# Mutating a nanobody against a winged helix-turn-helix regulator

The target was a winged helix-turn-helix transcriptional regulator from Hyphomicrobiales, or possibly one domain of it.

Target sequence: MSECCPTCGQKLPDDGALQIDYEAGIVVFGGRFASFPKQEFEILAALLESSPRVLSKDQLLARAYPASADEEPEIKIVDVYVCKIRKKLAGIPLNIQTEWGRGYRVILGDLPDA

Starting nanobody (VHH) sequence: EVQLQASGGGLVQAGGSLRLSCAASGRTRNILMSAWFRQAPGKEREFVTAIFKLVPEPSYTDSVKGRFTISRDNAKNTVYLEMNSLKPEDTAVYYCATRNTLNPAAARNPGVYDYWGQGTQVTVSS

Folding the sequences together gives this model.
């Protein structure tokens, strides 16, 4: 029953509360957490900061690869990162919605009963 | 740490309008809930409205629905309260507050908020 933050070791926030640690790249909900590699977290952070607005795939790609003018990845890599993020968010009420023809947004999903 | 500064209060006649501002500074990236509370003399501090990251719809207390609108400008790290059709019973000190965790069901409880601004006085004359 280890319900502590993996970075600081302190007890996680109460059940039913969502917290985001931008420095550690961690999302916390109740006794659950998800950690993300750098590029995945940059995409998730952009969605979180702009929520509930939709961000285009171009906007998301620019957040994940801001300094690289020489080797810009194909835009479809954003879809791969969103897929990875969605898997890691299992059990955490963050819903990354696909807005067809426009991009993605993140919204708070259904919260379980207390 | 977050610092909040509320402003925009004043004296207005019934039926008038005011716009309150709550400017945030410090580690504002972590803010997930923002709310306005008000306190009339001799009364308890009461919930007015809240706006949430990740939730499209703000929450309003029934007495202000349709008259007050909360909004957020992320570029300025500022939350606004547009108050229209003001009534004498809206007279109070208005406080803004923020919290770094998100639980919309708790938004009406002043005890859950981590940071508070100084109040701004709103006085509505009849």
């Amino acid at each position: 029953m280890s319900e502590c933050c993996p970075t600081c070791g302190q007890k996680l926030p109460d059940d039913g509360a969502l917290q985001i640690d931008y420095e550690a790249g961690i999302v916390v909900f109740g006794g659950r957490f998800a950690s993300f590699p750098k590029q995945e977290f940059e995409i998730l952070a952009a969605l979180l900061e702009s929520s509930p607005r939709v961000l285009s795939k171009d906007q998301l790609l620019a957040r994940a690869y801001p300094a690289s003018a020489d080797e810009e990845p194909e835009i479809k890599i954003v879809d791969v990162y969103v897929c990875k993020i969605r898997k890691k968010l299992a059990g955490i009420p963050l819903n990354i919605q696909t807005e067809w023809g426009r991009g993605y947004r993140v919204i708070l999903g259904d919260l379980p009963d207390a | 740490e977050v610092q909040l500064q509320a402003s925009g209060g004043g004296l207005v006649q019934a039926g008038g309008s005011l716009r309150l501002s709550c400017a945030a500074s410090g580690r504002t990236r972590n803010i997930l809930m923002s709310a306005w509370f008000r306190q009339a003399p001799g009364k308890e501090r009461e919930f007015v409205t809240a706006i949430f990251k990740l939730v499209p719809e703000p929450s309003y207390t029934d007495s202000v629905k349709g008259r007050f609108t909360i909004s957020r400008d992320n570029a300025k790290n500022t939350v606004y309260l547009e108050m229209n059709s003001l009534k004498p019973e809206d007279t109070a000190v208005y406080y803004c507050a923020t919290r770094n965790t998100l639980n919309p069901a708790a938004a009406r409880n002043p005890g859950v908020y981590d940071y508070w601004g100084q109040g701004t006085q709103v006085t509505v004359s009849s």

The site on the target combined hydrophobic strand residues (Leu18, Ile20, Leu94, Leu108), helical Leu48 and Glu49, and loops bearing Tyr22, Glu23 and Pro52. Numbering runs sequentially along each chain, not by an antibody scheme, and all mutations were in the binder. Every structure was a model, and every effect on binding was computed rather than measured.

## Leu54Phe and Pro104Tyr

Leu54, in CDR2, lay against target Leu48, Leu94, Val106, Ile107 and Leu108, its backbone hydrogen-bonding to Ser51 and Leu108. Pro104, in CDR3, also touched target Leu108. The mutant was predicted to bind far more weakly than the starting nanobody, which remained the working design. No reliable pose emerged to show which mutation was responsible.

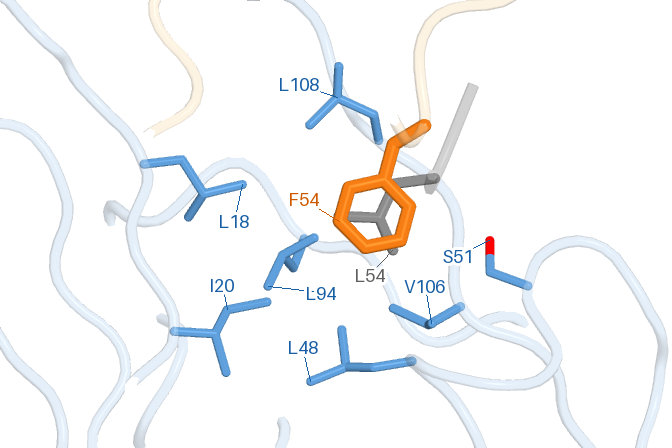
Leu54Phe near target Leu48, Leu94 and Leu108, with the old side chain gray, the new one orange and target residues blue. These views use one predicted model apiece and draw its polar contacts as dashes; only those that persist from model to model count as bonds in the text.

## Asn30Ser and Leu32Asp

In CDR1, Asn30 grazed target Ile20 and Tyr22, while Leu32 rested on Ile20. Carrying these mutations, the modelled complex appeared much less stable than that of the working design. Its geometry was uncertain, but placing a carboxylate against an isoleucine was probably costly.

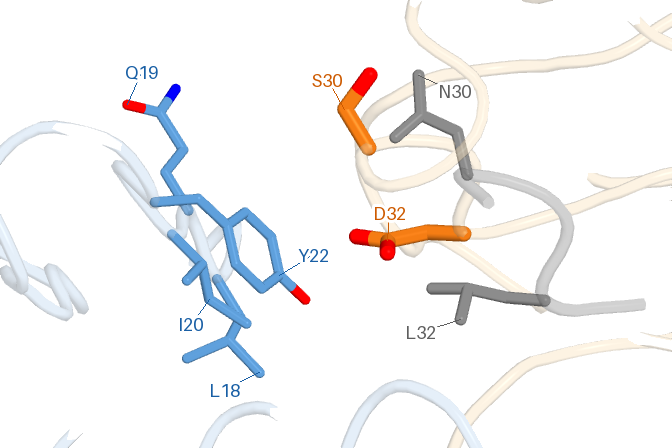
Leu32Asp and Asn30Ser beside target Ile20 and Tyr22.

## Leu54Phe and Leu102Asn

Leu54 occupied the target's leucine cluster. Leu102, in CDR3, touched target Leu18 and Leu108 and shared a backbone hydrogen bond with Leu18. Predicted binding trailed far behind that of the working design. The binder could not be placed reliably, though polar asparagine plausibly suited those leucines poorly.

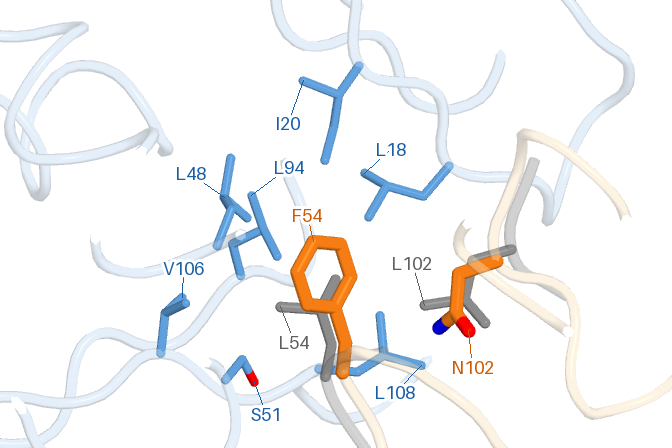
Leu54Phe and Leu102Asn, overlaid on the earlier pose, near target Leu18, Leu48 and Leu108.

## Leu54Phe and Pro56Ile

Leu54 sat among the target's leucines, and nearby Pro56 touched target Pro52 and Ile107. This pair was predicted to benefit binding, and the mutant became the working design.

Phe54 kept target Leu48, Leu94 and Leu108, touched Ser51 and reached Ile20, while Ile56 met Leu108. Position 54 lost its backbone hydrogen bonds, and binder Lys53 and Asn74 lost their bonds to target Glu49, but binder Asn30 gained one to the backbone of target Tyr22. Better hydrophobic packing may have outweighed the losses, with removal of the proline perhaps letting the loop accommodate the ring.

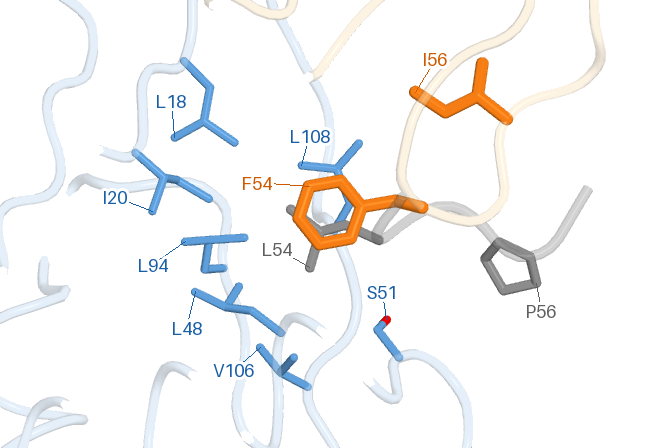
Leu54Phe and Pro56Ile with target Ile20, Leu48, Leu94 and Leu108.

## Phe54Leu and Asn100Glu

Phe54 spanned target Ile20 and the leucine cluster, whereas Asn100, in CDR3, only brushed target Leu18, Gln19 and Ile20. Applied to the working design, these mutations were predicted to be detrimental. Leu54 recovered its backbone bonds but lost target Ile20, and Glu100 remained marginal. This suggested that the ring's reach mattered, although the added charge could also have hurt.

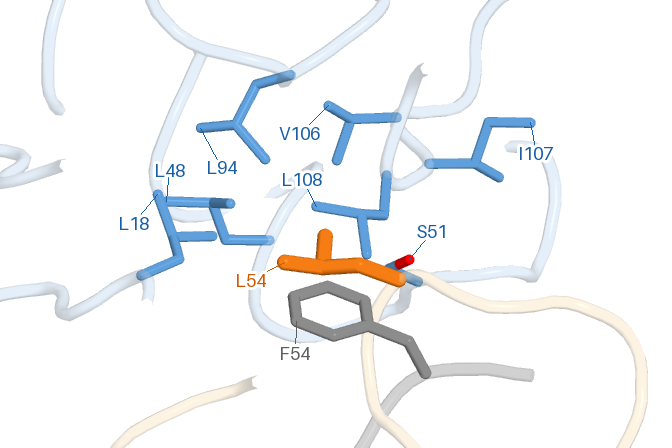
Phe54Leu among target Leu48, Leu94, Val106 and Leu108.

## Ile56Tyr and Leu102Phe

Ile56 touched target Leu108, and Leu102 lay against target Leu18, Leu108 and Leu111. The mutant was expected to show much weaker binding than the working design. Phe102 preserved those contacts, but Tyr56 only skimmed the surface, and binder Leu32 lost target Gln19. The larger rings may have disturbed how the loops sat.

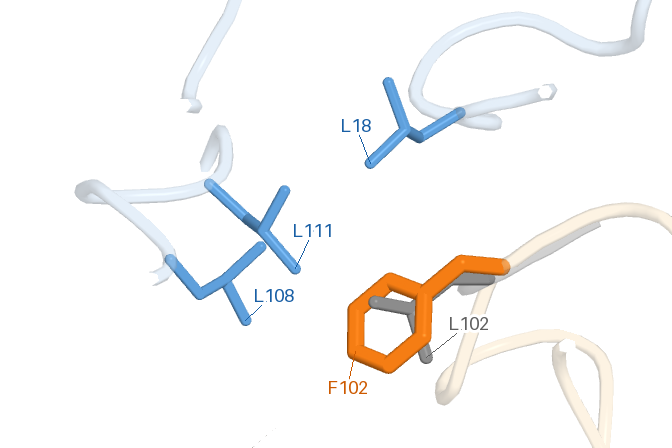
Leu102Phe beside target Leu18, Leu108 and Leu111.

## Phe54Leu and Leu102Tyr

Phe54 and Leu102 both covered hydrophobic surface, sharing target Leu108. With these mutations, the computed complex appeared far less stable than that of the working design. No dependable pose was found. Losing the CDR2 ring while putting a bulky, partly polar residue among leucines may have combined two penalties.

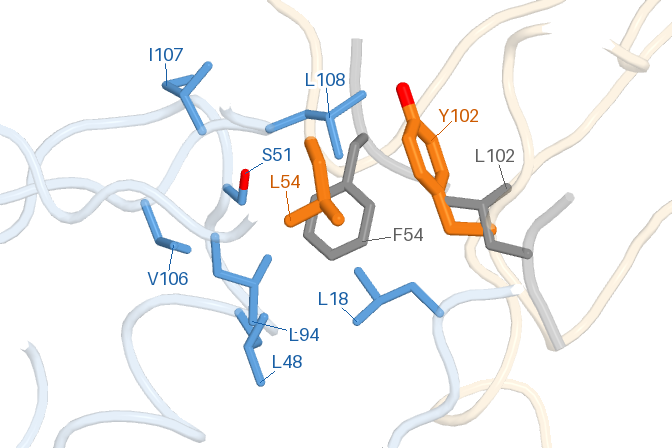
Phe54Leu and Leu102Tyr near target Leu18, Leu94 and Leu108.

## Phe54Tyr and Leu102Lys

Phe54 and Leu102 presented only hydrocarbon side chains to the target's leucines. Modelled binding fell far short of the working design's, and the pose was unresolved. A hydroxyl and a charged amine are both costly to bury without polar partners, which offered a likely explanation.

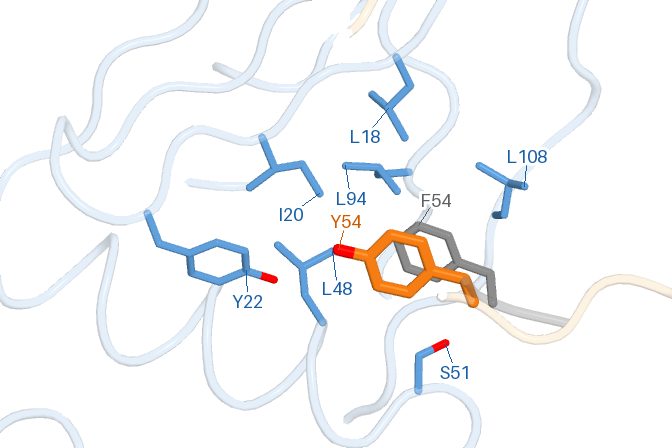
Phe54Tyr, overlaid on the earlier pose, near target Ile20, Leu48 and Leu94.

## Arg27Asn and Arg29Val

In CDR1, Arg27 formed a salt bridge with target Glu23, while Arg29 formed one with target Glu49 and leaned on Tyr22. Relative to the working design, the pair was predicted to be highly detrimental. No trustworthy pose remained, perhaps because both glutamates lost their positive partners at once.

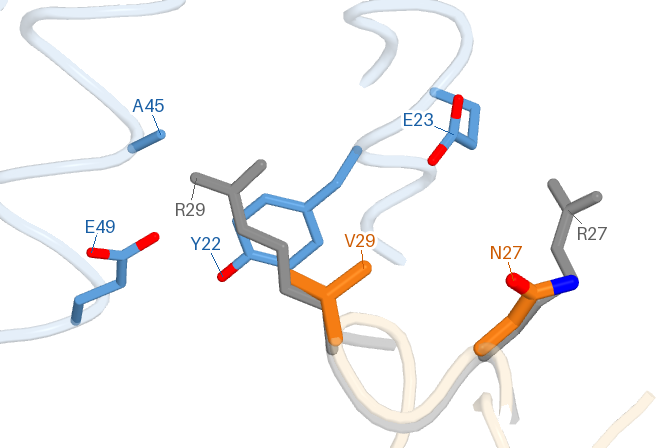
Arg27Asn and Arg29Val near target Tyr22, Glu23 and Glu49.

## Leu32Gly and Thr101Gly

Leu32 covered target Gln19 and Ile20, and Thr101, in CDR3, touched target Ala17. Applied to the working design, the glycines were predicted to weaken binding. Gly32 made no lasting contact, Gly101 scarcely reached the target, and binder Leu102 lost its packing against target Leu18. Removing side chains probably both shrank the interface and loosened the loops.

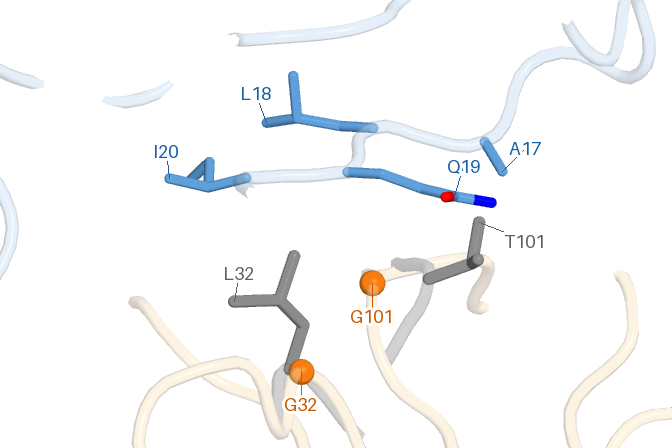
Leu32Gly and Thr101Gly along target Ala17 to Ile20.

## Asn30Pro and Leu32Val

Asn30 touched target Asp21 and hydrogen-bonded to the Tyr22 backbone, while Leu32 met target Gln19 and Ile20. The mutant was expected to bind much more weakly than the working design. Its placement was uncertain, but proline cannot donate a hydrogen bond, and valine may have been too short.

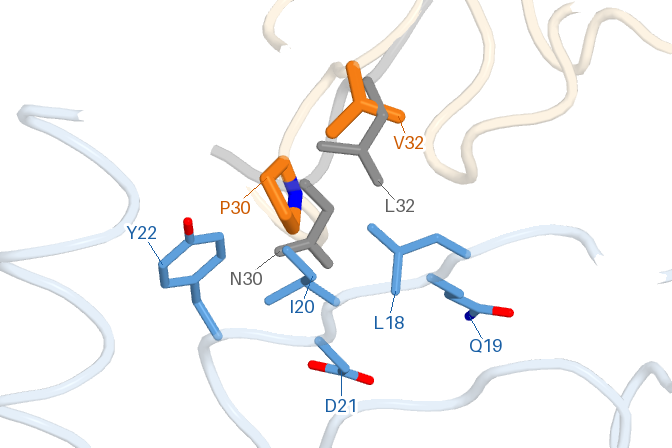
Asn30Pro and Leu32Val, overlaid on the earlier pose, beside target Ile20, Asp21 and Tyr22.

## Arg27Tyr and Thr101Trp

Arg27 paired with target Glu23, and Thr101 rested on target Ala17 alone. Carrying these mutations, the modelled complex appeared more stable, and this mutant became the working design.

Tyr27 still lay against target Glu23, without a salt bridge. Trp101 spread over target Pro13, Ala17, Leu18, Gln19 and Val28. The broad indole plausibly buried surface that threonine could not reach, although its contribution was not separated from that of Tyr27.

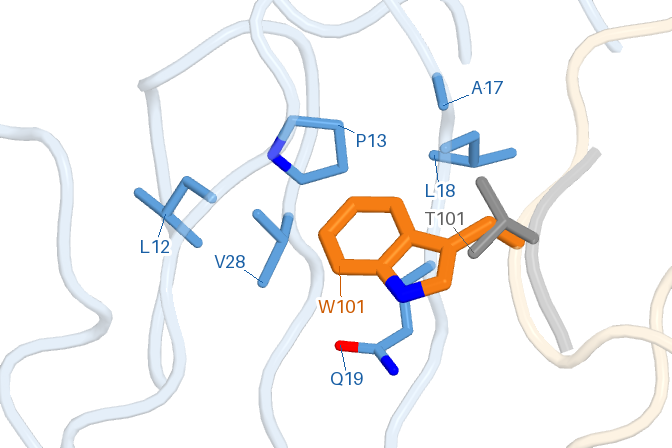
Thr101Trp with target Pro13, Ala17, Gln19 and Val28.

## Ile56Pro and Trp101Thr

Ile56 touched target Leu108, and Trp101 covered the patch around target Pro13 and Val28. Predicted binding of this double reversion lagged far behind the working design's. Pro56 made no persistent contact, and Thr101 kept only target Gln19. Lost packing in two loops probably outweighed a regained hydrogen bond between binder Lys53 and target Glu49.

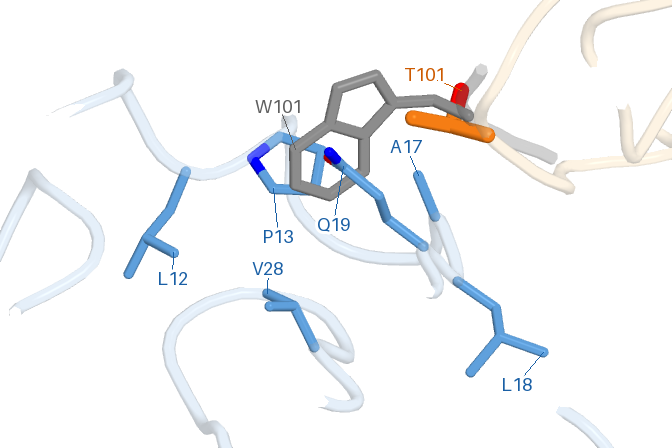
Trp101Thr near target Pro13, Gln19 and Val28.

## Trp101His and Pro104Leu

Trp101 lay across the same patch, while Pro104 touched target Leu111. Relative to the working design, the pair was computed to be very harmful to binding. Leu104 retained that contact, and His101 hydrogen-bonded to target Gln19 but lost Leu18 and Val28. A smaller, more polar ring may have been a poor substitute, or the loop may have needed proline's rigidity.

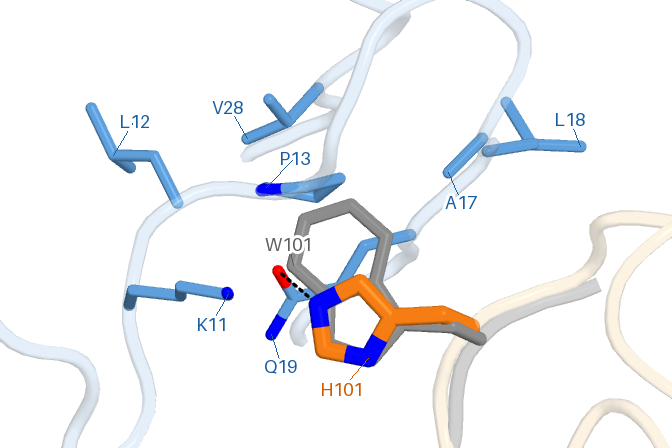
Trp101His beside target Pro13, Leu18, Gln19 and Val28.

## Tyr27Arg and Asn103Tyr

Tyr27 touched target Glu23. Asn103, in CDR3, hydrogen-bonded to target Asp15 and touched Ala17. Applied to the working design, these mutations were predicted to impair binding severely. Arg27 restored its salt bridge, while Tyr103 kept target Ala17 but lost the bond to Asp15. That bond may have mattered, though losing Tyr27 could also have contributed.

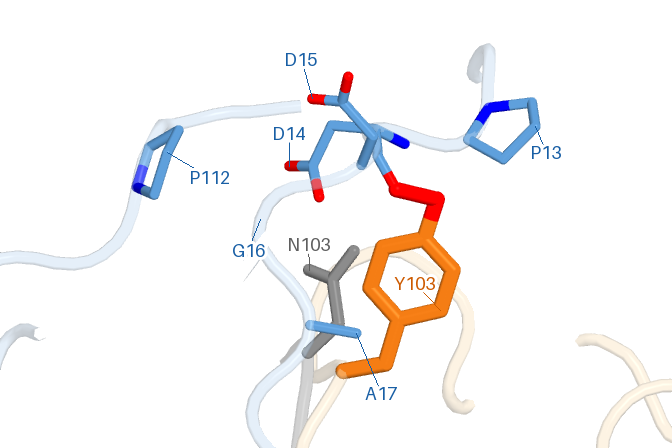
Asn103Tyr near target Asp15 and Ala17.

## Val55Pro and Arg99Gln

Val55, in CDR2, rested on target Pro52, and Arg99, in CDR3, grazed target Ala17. The mutant was expected to show far weaker binding than the working design. Pro55 still met target Pro52, and Gln99 had no stable contact. These small changes did not explain so large a loss.

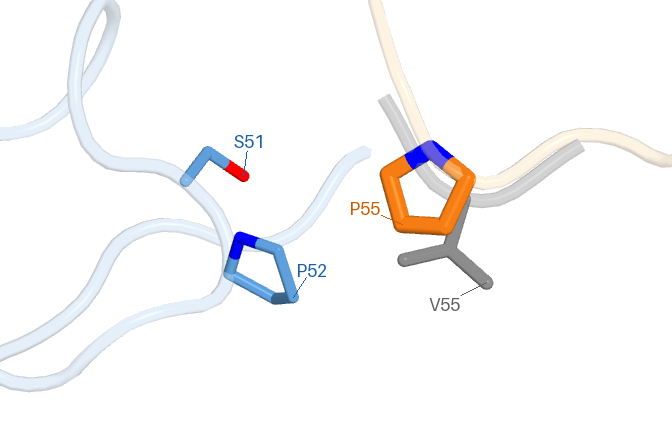
Val55Pro beside target Ser51 and Pro52.

## Asn30Gln and Phe54Val

Asn30 bonded to the backbone of target Tyr22, and Phe54 filled the target's hydrophobic cluster. Carrying both mutations, the modelled complex appeared much less stable than that of the working design. Gln30 lost the hydrogen bond, and Val54 lost target Ile20 and Leu48 despite gaining a backbone bond to Leu108. Glutamine was perhaps too long and valine too small.

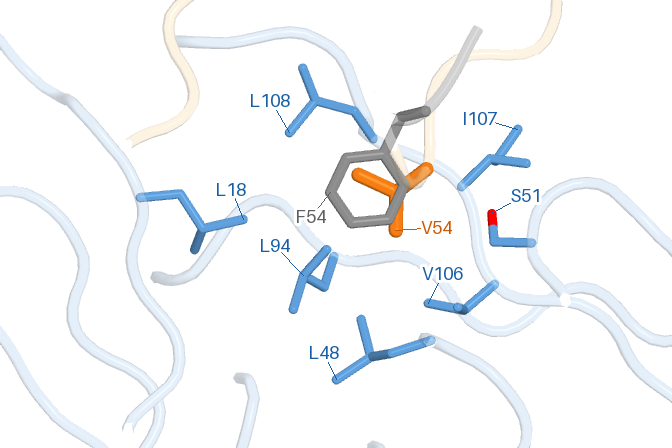
Phe54Val among target Leu48, Leu94 and Leu108.

## The final design and what the target wanted

The best design carried Arg27Tyr, Leu54Phe, Pro56Ile and Thr101Trp. Its predicted binding far surpassed that of the starting nanobody, with moderate confidence in the modelled interface.

Final sequence: EVQLQASGGGLVQAGGSLRLSCAASGYTRNILMSAWFRQAPGKEREFVTAIFKFVIEPSYTDSVKGRFTISRDNAKNTVYLEMNSLKPEDTAVYYCATRNWLNPAAARNPGVYDYWGQGTQVTVSS

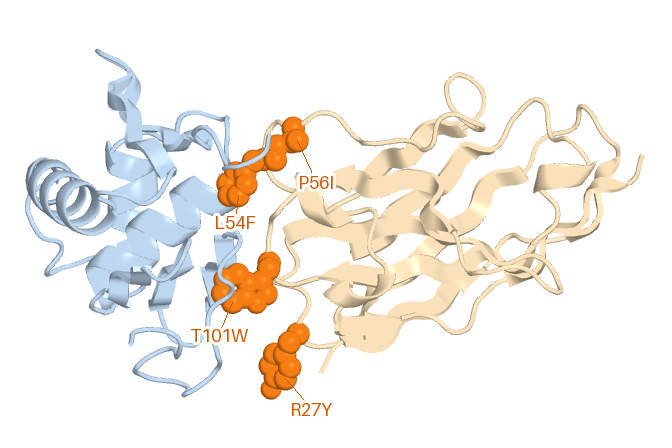
The final complex, with the target pale blue, the binder pale orange and the mutated side chains as orange spheres.

Because mutations came in pairs, preferences at single positions remained inferences. The predictions favored a largely hydrophobic binder surface: phenylalanine at 54 for target Ile20 and the leucine cluster, isoleucine at 56 for target Leu108, and tryptophan at 101 for target Pro13 and Val28. Leucines at 32 and 102 suited target Ile20 and Leu18, respectively.

Around this core, they favored binder Tyr27 against target Glu23, binder Arg29 paired with target Glu49, and asparagines at 30 and 103 bonding to target Tyr22 and Asp15. They disfavored mutants with charged or polar groups at 32, 54 or 102, smaller side chains at 32, 54 or 101, aromatic rings at 56 or 102, or proline at 30, 55 or 56.